Fitting an antibody to a TRASH domain

A site that places greasy side chains and exposed backbone among flexible, charged residues poses a chemical problem: a binder must replace the water it displaces from polar groups while fitting closely against the nonpolar ones. The target here is a TRASH domain-containing protein, and the binder is an antibody Fv. Its heavy and light chain variable domains are marked HC and LC, and numbering runs sequentially along each chain.

Target sequence: MFCRHSRHKHETETNDKTKDPVCGMVIDREKAVSKSEYMGKTYYFCSLDCKKTFDENPEKYLKKRSSASGHSCC

Starting antibody: VH: QVQLVQSGGGVVQPGRSLKLSCLASGYDIDDDPMNWVKQRPGRGLEWIGRILTPLNSSHYNQDFKDRFTISRDKSKNTLYLQMNSLRPEDTAVYYCARGDQADIYDWGQGTLVTVSS VL: DIQMTQSPSTLSASVGDRVTITCKASENVIDDVSWYQQKPGKAPKLLIYGANTLDTGVPSRFSGSGSGTDFTLTISSLQPDDFATYYCGQSYNVLRTFGQGTKVEVK

Folding the sequences together gives this model.
Amino acid sequence: MFCRHSRHKHETETNDKTKDPVCGMVIDREKAVSKSEYMGKTYYFCSLDCKKTFDENPEKYLKKRSSASGHSCC
Amino acid sequence: QVQLVQSGGGVVQPGRSLKLSCLASGYDIDDDPMNWVKQRPGRGLEWIGRILTPLNSSHYNQDFKDRFTISRDKSKNTLYLQMNSLRPEDTAVYYCARGDQADIYDWGQGTLVTVSS
Amino acid sequence: DIQMTQSPSTLSASVGDRVTITCKASENVIDDVSWYQQKPGKAPKLLIYGANTLDTGVPSRFSGSGSGTDFTLTISSLQPDDFATYYCGQSYNVLRTFGQGTKVEVK
């Protein structure tokens, strides 16, 4: 009973989408090919090549563009 | 100091091919995705596709995928658009553009292609 | 494909006017919307990315707002240099698409 609502967190979790930081492809977290943890955040990838590319230089792919806004890319 | 200098346009007959060039200076063409964008006279912008680096994968708008190919030559720091089986509706200005996943922020000056018999 | 629908298509305005251009996405694009300015014979120029972040060197009279499907470009006090065509574009998915454009012209 109690786990049903948390396990089946309604439509929001089943439709939770994220963007591969390397290629920009929108993916369902459940269908992601791989993931990496970087500075306390989990990033999901559409392919192993994207994961490898991210792992070699994570900061490059976490900045939207030269960080003019000062957004932390961790 | 980034510059994208385009060349290779002109007037061609329907059914022919043309290869556009985009010479980059001020950065390494392998550092960021490179895009091609089409603009018909008096019309809006239409994204053709991109080449994603360092992965060397390309992504295309389905309308162009069967006739247009994006490539690059690292030794010349140059992006190319190969256009085959040209049609009158391909008459347009073609822009090469540098961008990441969030935006397209450096644009070439544009190359006019006219497809006319 | 995500369609971007701009309105109006043409807008007549005077120097000093507040100009508002809207862009509606056919799907939720979160905040992955950019705005471009284009003058005749010139390449587009990026003004705003991430729905509301001004590109370097863009005058502060330009601002962007919105999230989800409804986005707005505002010019708080129109200047002579601002007569141009404006495009929105989405980068939410890999297939980038642009609005049809809004021509801002002298009244």
């Amino acid at each position: 009973m109690f786990c049903r609502h948390s396990r089946h967190k309604h439509e929001t979790e089943t439709n939770d989408k994220t963007k591969d930081p390397v290629c920009g492809m929108v993916i369902d977290r459940e269908k992601a090919v791989s993931k990496s943890e970087y500075m306390g955040k989990t990033y999901y990838f559409c392919s192993l090549d994207c994961k490898k590319t991210f792992d070699e230089n994570p900061e490059k792919y976490l900045k939207k563009r030269s960080s003019a806004s000062g957004h932390s890319c961790c | 100091q980034v510059q994208l200098v385009q060349s290779g346009g002109g007037v061609v007959q329907p059914g022919r091919s043309l290869k556009l060039s985009c010479l980059a200076s001020g950065y390494d063409i392998d550092d960021d995705p490179m895009n091609w964008v089409k603009q018909r006279p008096g019309r809006g912008l239409e994204w053709i596709g991109r080449i994603l680096t360092p992965l060397n994968s390309s992504h295309y708008n389905q309308d162009f995928k069967d006739r247009f190919t994006i490539s690059r030559d690292k030794s010349k720091n140059t992006l190319y658009l190969q256009m085959n089986s040209l049609r009158p509706e391909d008459t347009a200005v073609y822009y090469c553009a540098r961008g990441d996943q969030a935006d397209i922020y450096d644009w070439g000056q544009g190359t006019l292609v006219t497809v006319s018999s | 494909d995500i369609q971007m629908t701009q309105s109006p298509s043409t807008l007549s305005a005077s120097v000093g006017d507040r100009v508002t251009i809207t862009c509606k996405a056919s799907e939720n694009v979160i905040d992955d919307v950019s705005w471009y300015q284009q003058k005749p014979g010139k390449a587009p120029k990026l003004l705003i990315y991430g729905a509301n972040t001004l590109d370097t060197g863009v005058p502060s009279r330009f601002s962007g707002s919105g999230s989800g499907t409804d986005f707005t470009l505002t010019i708080s006090s129109l200047q002579p240099d601002d007569f141009a065509t404006y495009y929105c574009g989405q980068s939410y998915n890999v297939l980038r698409t642009f609005g049809q454009g809004t021509k801002v012209e002298v009244k």

All structures and changes in binding described here are computed, and none has been checked by experiment. Each design is made from, and compared with, the best one so far, called the working design.

Relative to the starting antibody, LC Y49S makes the predicted interaction neither stronger nor weaker. The framework tyrosine rests against target K64, whereas the small serine holds no lasting contact. Since LC D31 now meets target K9, the tyrosine's contribution may be either minor or compensated. The substitution is not kept.

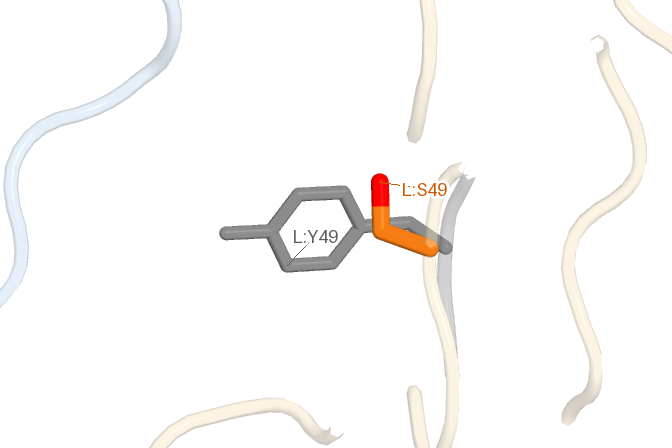
LC Y49S with the old binder overlaid on the new pose, with the old side chain gray and the new one orange; target residues, blue in other close-ups, are too distant to appear. Each close-up shows one of several predicted models, with close polar atoms joined by dashes; the text counts only contacts that most of the models share.

The HC T53R/P54E plus LC T53I form is predicted to perform worse than the working design. In CDR-H2, P54 lies against target T53 and HC T53 grazes target Y61, while LC T53 has no stable partner. The new complex cannot be placed reliably, so the cause is unresolved, although adding charges at a snug contact could be costly.

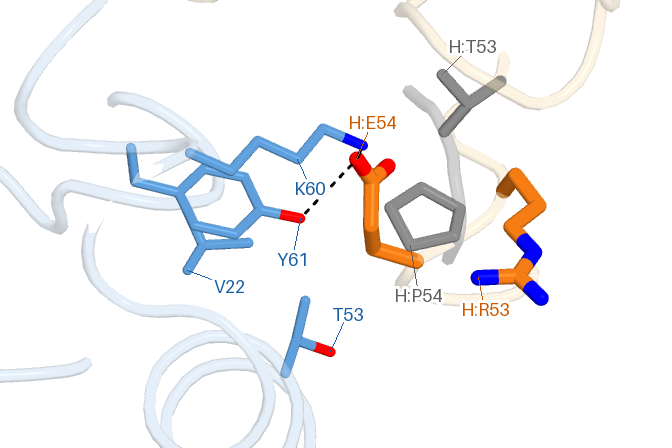
HC T53R/P54E beside target V22, T53, K60 and Y61.

Under HC D100Y with LC Y92D, the interface is expected to weaken. HC D100 sits at the edge of target K63, K64 and R65, and LC Y92 covers target V26 while hydrogen bonding through its backbone to target K19. Again there is no dependable model. Removing an acid near basic residues and a ring from a valine are both plausible penalties.

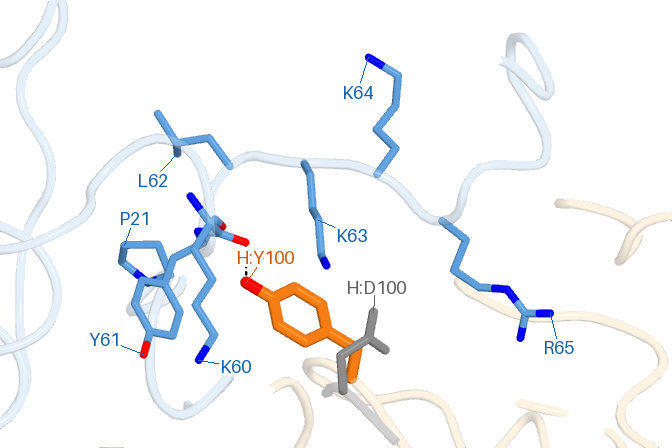
HC D100Y near target P21 and the stretch from K60 to R65.

HC P54I/A102N strengthens the predicted interaction and becomes the working design. Isoleucine keeps proline's contact with target T53, and its branched side chain may fit the threonine methyl better. In CDR-H3, position 102 trades a glancing contact with target K64 for one with K19, and neighboring HC Q101 gains hydrogen bonds to the backbone of target P21 and Y61. Either substitution could be responsible.

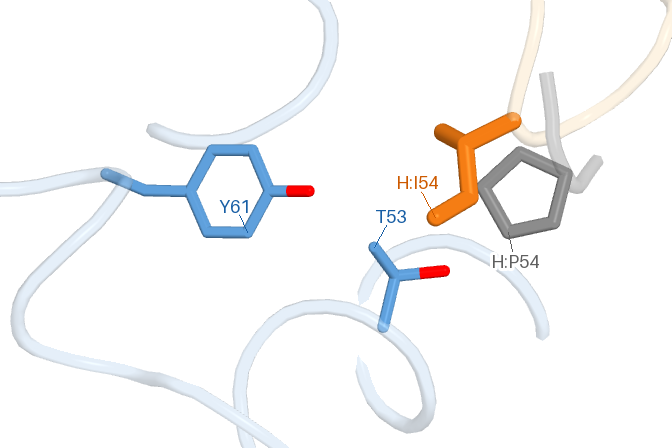
HC P54I with target T53 and Y61.

The HC I54Y/Y105Q plus LC T56V form fares worse in the prediction. The binder shifts, and tyrosine at 54 only skims target V22, T53 and Y61. Glutamine at 105 largely gives up the ring's contact with target R65, and LC V56 loses threonine's faint contact with target S66 and A68. Looser packing probably explains the setback, and the working design stands.

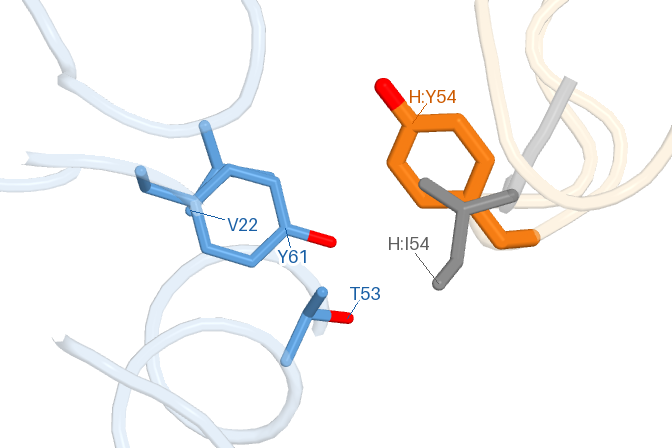
HC I54Y among target V22, T53 and Y61.

Under LC Y92W, the modelled interface is about as strong as before. Tryptophan in CDR-L3 still covers target V26 and now leans on K19, but the backbone hydrogen bond to K19 disappears. Added packing may offset the lost bond, and tyrosine stays.

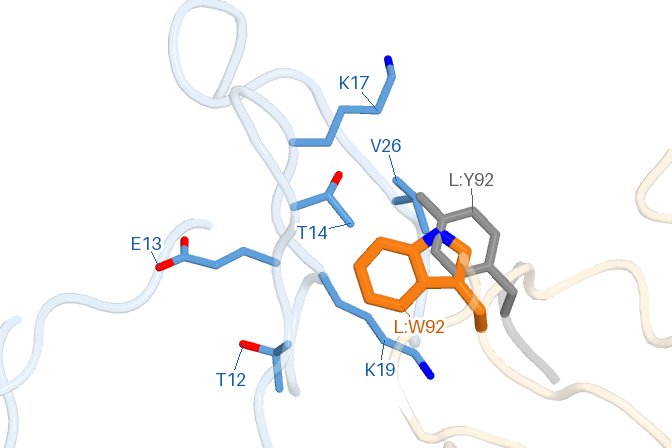
LC Y92W near target K17, K19 and V26.

HC Y105F gives a stronger predicted interaction and is carried forward. Both rings lie against target R65, as aromatic faces often do with arginine, so the contacts do not explain the gain. Because only a hydroxyl is removed, one inference is that this group costs more to take out of water than it repays.

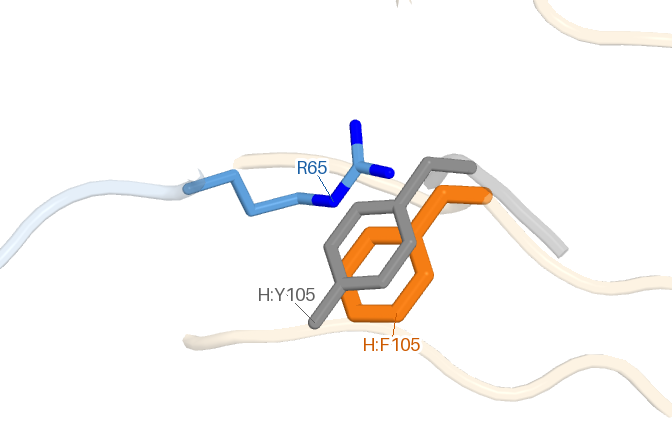
HC Y105F against target R65.

The HC R50I form is predicted to perform far worse than the working design. The CDR-H2 arginine hydrogen bonds to the backbone of target C23, which an isoleucine side chain cannot do. The binder moves, HC I54 slides from target T53 to C50, and LC Y49 meets target R65. This single substitution suggests that the arginine anchors the binder's orientation, and it is retained.

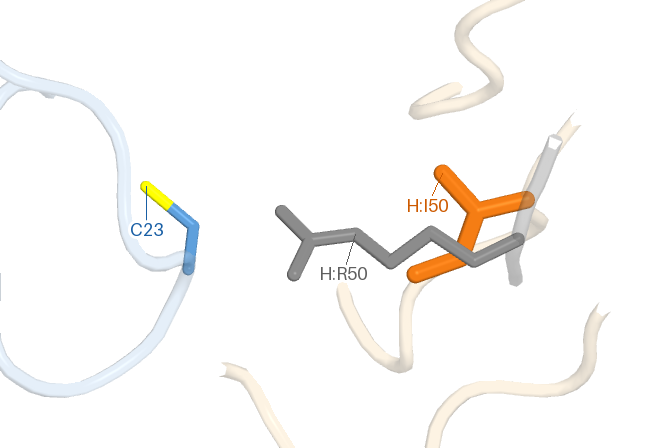
HC R50I beside target C23.

Under HC P33I/M34A/D103E, the interface is expected to strengthen, and all of these substitutions join the working design. None of the original residues holds the target steadily. Now I33 in CDR-H1 brushes target V22 and C23, the longer acid E103 just reaches target R65, and A34 remains out of contact. As the binder resettles, HC D31 exchanges its backbone hydrogen bond to target K60 for packing and a salt bridge, and HC L55 adds contact with target C50. The benefit may come largely from this reseating.

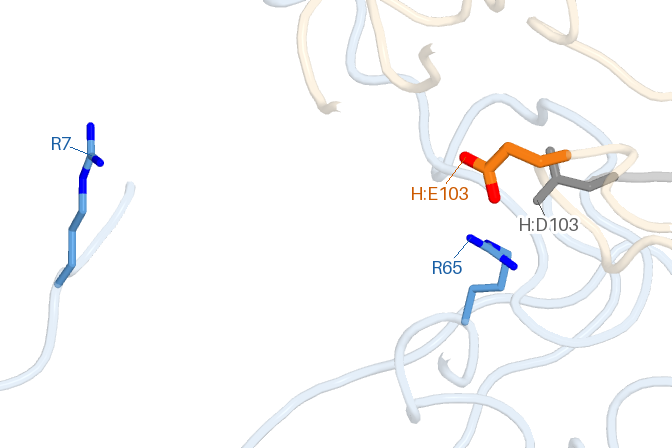
HC D103E with target R7 and R65.

HC R98Y with LC V94T weakens the predicted interaction. Position 98 moves from the fringe of target H71 and S72 to that of R65. Threonine at LC 94 still meets target M25 but offers it a more polar surface, and HC H59 leaves that methionine as the binder shifts. Poorer cover of M25 may outweigh the new contacts, which include a salt bridge from HC D106 to target R65. Neither substitution is kept.

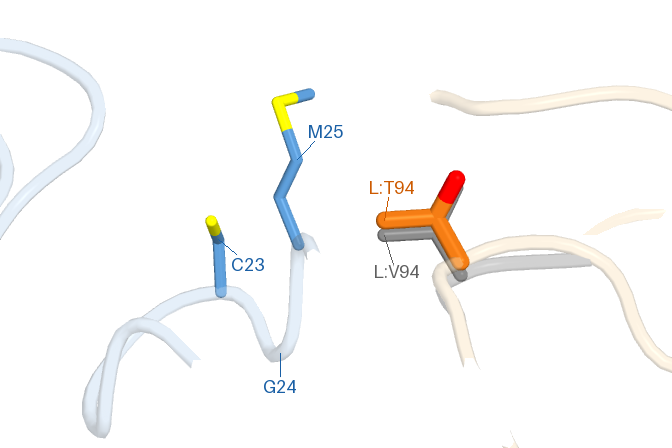
LC V94T near target C23, G24 and M25, with the old binder overlaid on the new pose.

The HC D100T/F105W plus LC N93D form is also computed to do worse. In a shifted complex, HC positions 100 and 105 both lose touch with target R65. LC N93 rests on target V26 and hydrogen bonds to its backbone, but aspartate does neither, perhaps because it lacks the amide's hydrogen bond donor. These losses cannot be weighed separately, and the design is set aside.

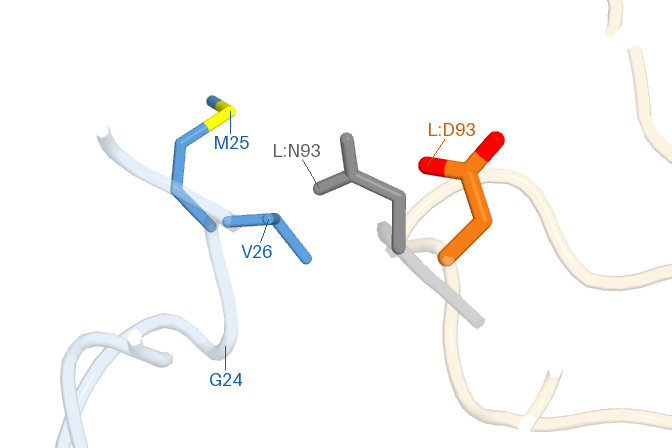
LC N93D beside target G24, M25 and V26.

Under HC N102Y, the predicted interface becomes neither stronger nor weaker. Asparagine only grazes target K19, and tyrosine finds no lasting partner as the binder shifts. The position seems to contribute little directly, and asparagine remains.

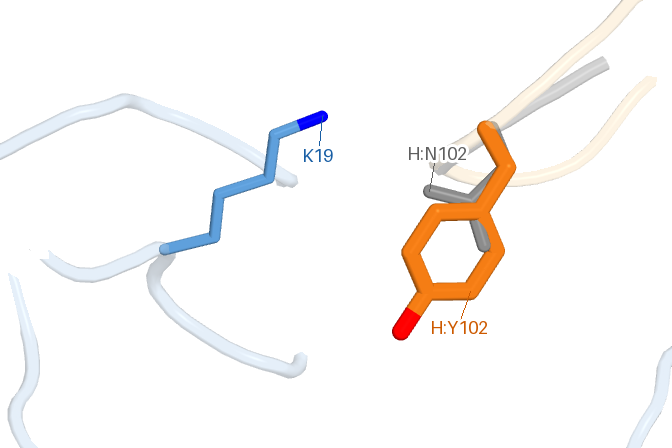
HC N102Y near target K19.

Relative to the working design, HC G26N/L52E/L55Q makes the predicted interaction far weaker. Position 26 is out of contact in both forms. Glutamate at 52 nearly loses leucine's hold on target C23, and glutamine at 55 abandons target D49 and C50 for T53. The binder moves, and HC D31, HC I54 and LC N93 lose contacts too. Polar groups probably suit this cysteine surface poorly, and the leucines stay.

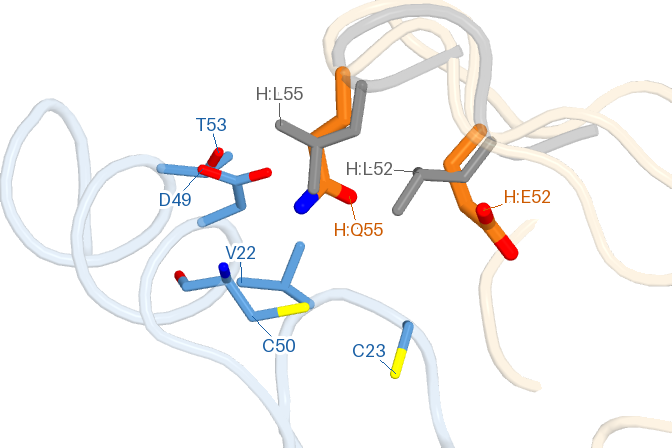
HC L52E/L55Q with target V22, C23, D49, C50 and T53.

The HC S57M/Q101K form is predicted to outperform the working design and replaces it. Methionine lightly touches target C23, S47 and C50, where serine has no steady contact. Lysine keeps glutamine's contact with target G24 and its hydrogen bond to the Y61 backbone, but packs against P21 instead of bonding to it. With a shift of the binder, HC L52 gains target V22 while HC H59 leaves M25. Together, the longer side chains may cover the loop more fully.

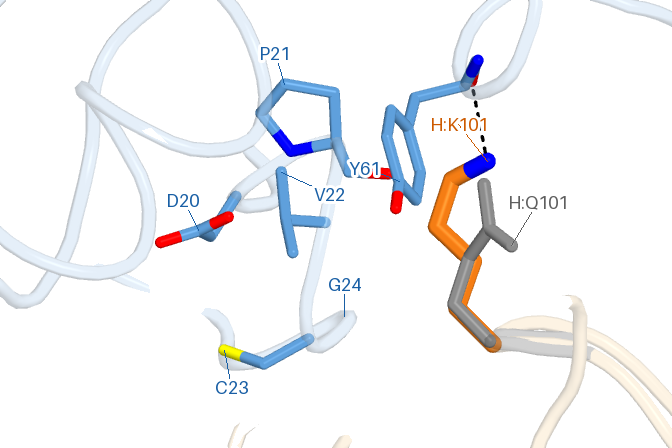
HC Q101K beside target D20 to G24 and Y61.

Under HC L52I/D100I, the interface is expected to become far weaker. Isoleucine at 52 keeps target C23 but loses V22, and position 100 loses its slight contact with target R65. HC R98 now lies near that like-charged arginine, and HC E103 no longer packs against it. HC L55 and LC N93 also lose contacts, although HC N102 gains target G24. Altered branching, the missing acid or both may be responsible.

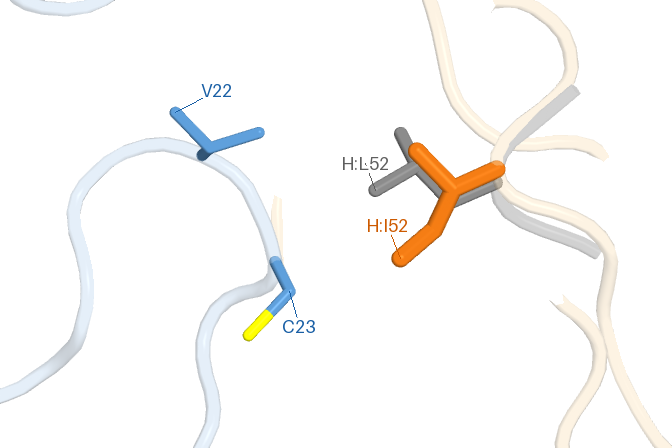
HC L52I against target V22 and C23.

The best design overall therefore carries HC P33I/M34A/P54I/S57M/Q101K/A102N/D103E/Y105F with an unchanged light chain. It is predicted to bind far better than the start, and its modelled interface is of moderate confidence.

Final antibody: VH: QVQLVQSGGGVVQPGRSLKLSCLASGYDIDDDIANWVKQRPGRGLEWIGRILTILNMSHYNQDFKDRFTISRDKSKNTLYLQMNSLRPEDTAVYYCARGDKNEIFDWGQGTLVTVSS VL: DIQMTQSPSTLSASVGDRVTITCKASENVIDDVSWYQQKPGKAPKLLIYGANTLDTGVPSRFSGSGSGTDFTLTISSLQPDDFATYYCGQSYNVLRTFGQGTKVEVK

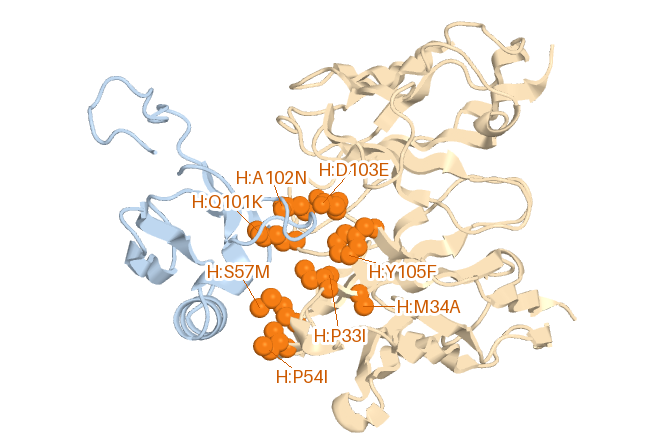
The final complex, with the target pale blue, the binder pale orange and the substituted side chains as orange spheres.

For this target, the predictions favor nonpolar cover combined with hydrogen bonds to exposed backbone. HC R50, the best-supported anchor, bonds to target C23, while HC K101 bonds to target Y61 and LC N93 to target V26. Aliphatic side chains suit the surface around them: HC L52 on target V22 and C23, HC I54 on target T53, HC L55 on target D49 and C50, and LC V94 on target M25. Either tyrosine or tryptophan at LC 92 covers target V26.

The target's basic residues are met by acids, with HC D31 at K60, LC D32 at K19, and HC E103 and LC D55 at R65, where phenylalanine is also the preferred ring at HC 105. The predictions argue against removing the HC R50 side chain's hydrogen bond. They also caution against making the CDR-H2 packing residues polar, reshaping HC L52 or removing the acid at HC 100, although these changes appear only in combination with others.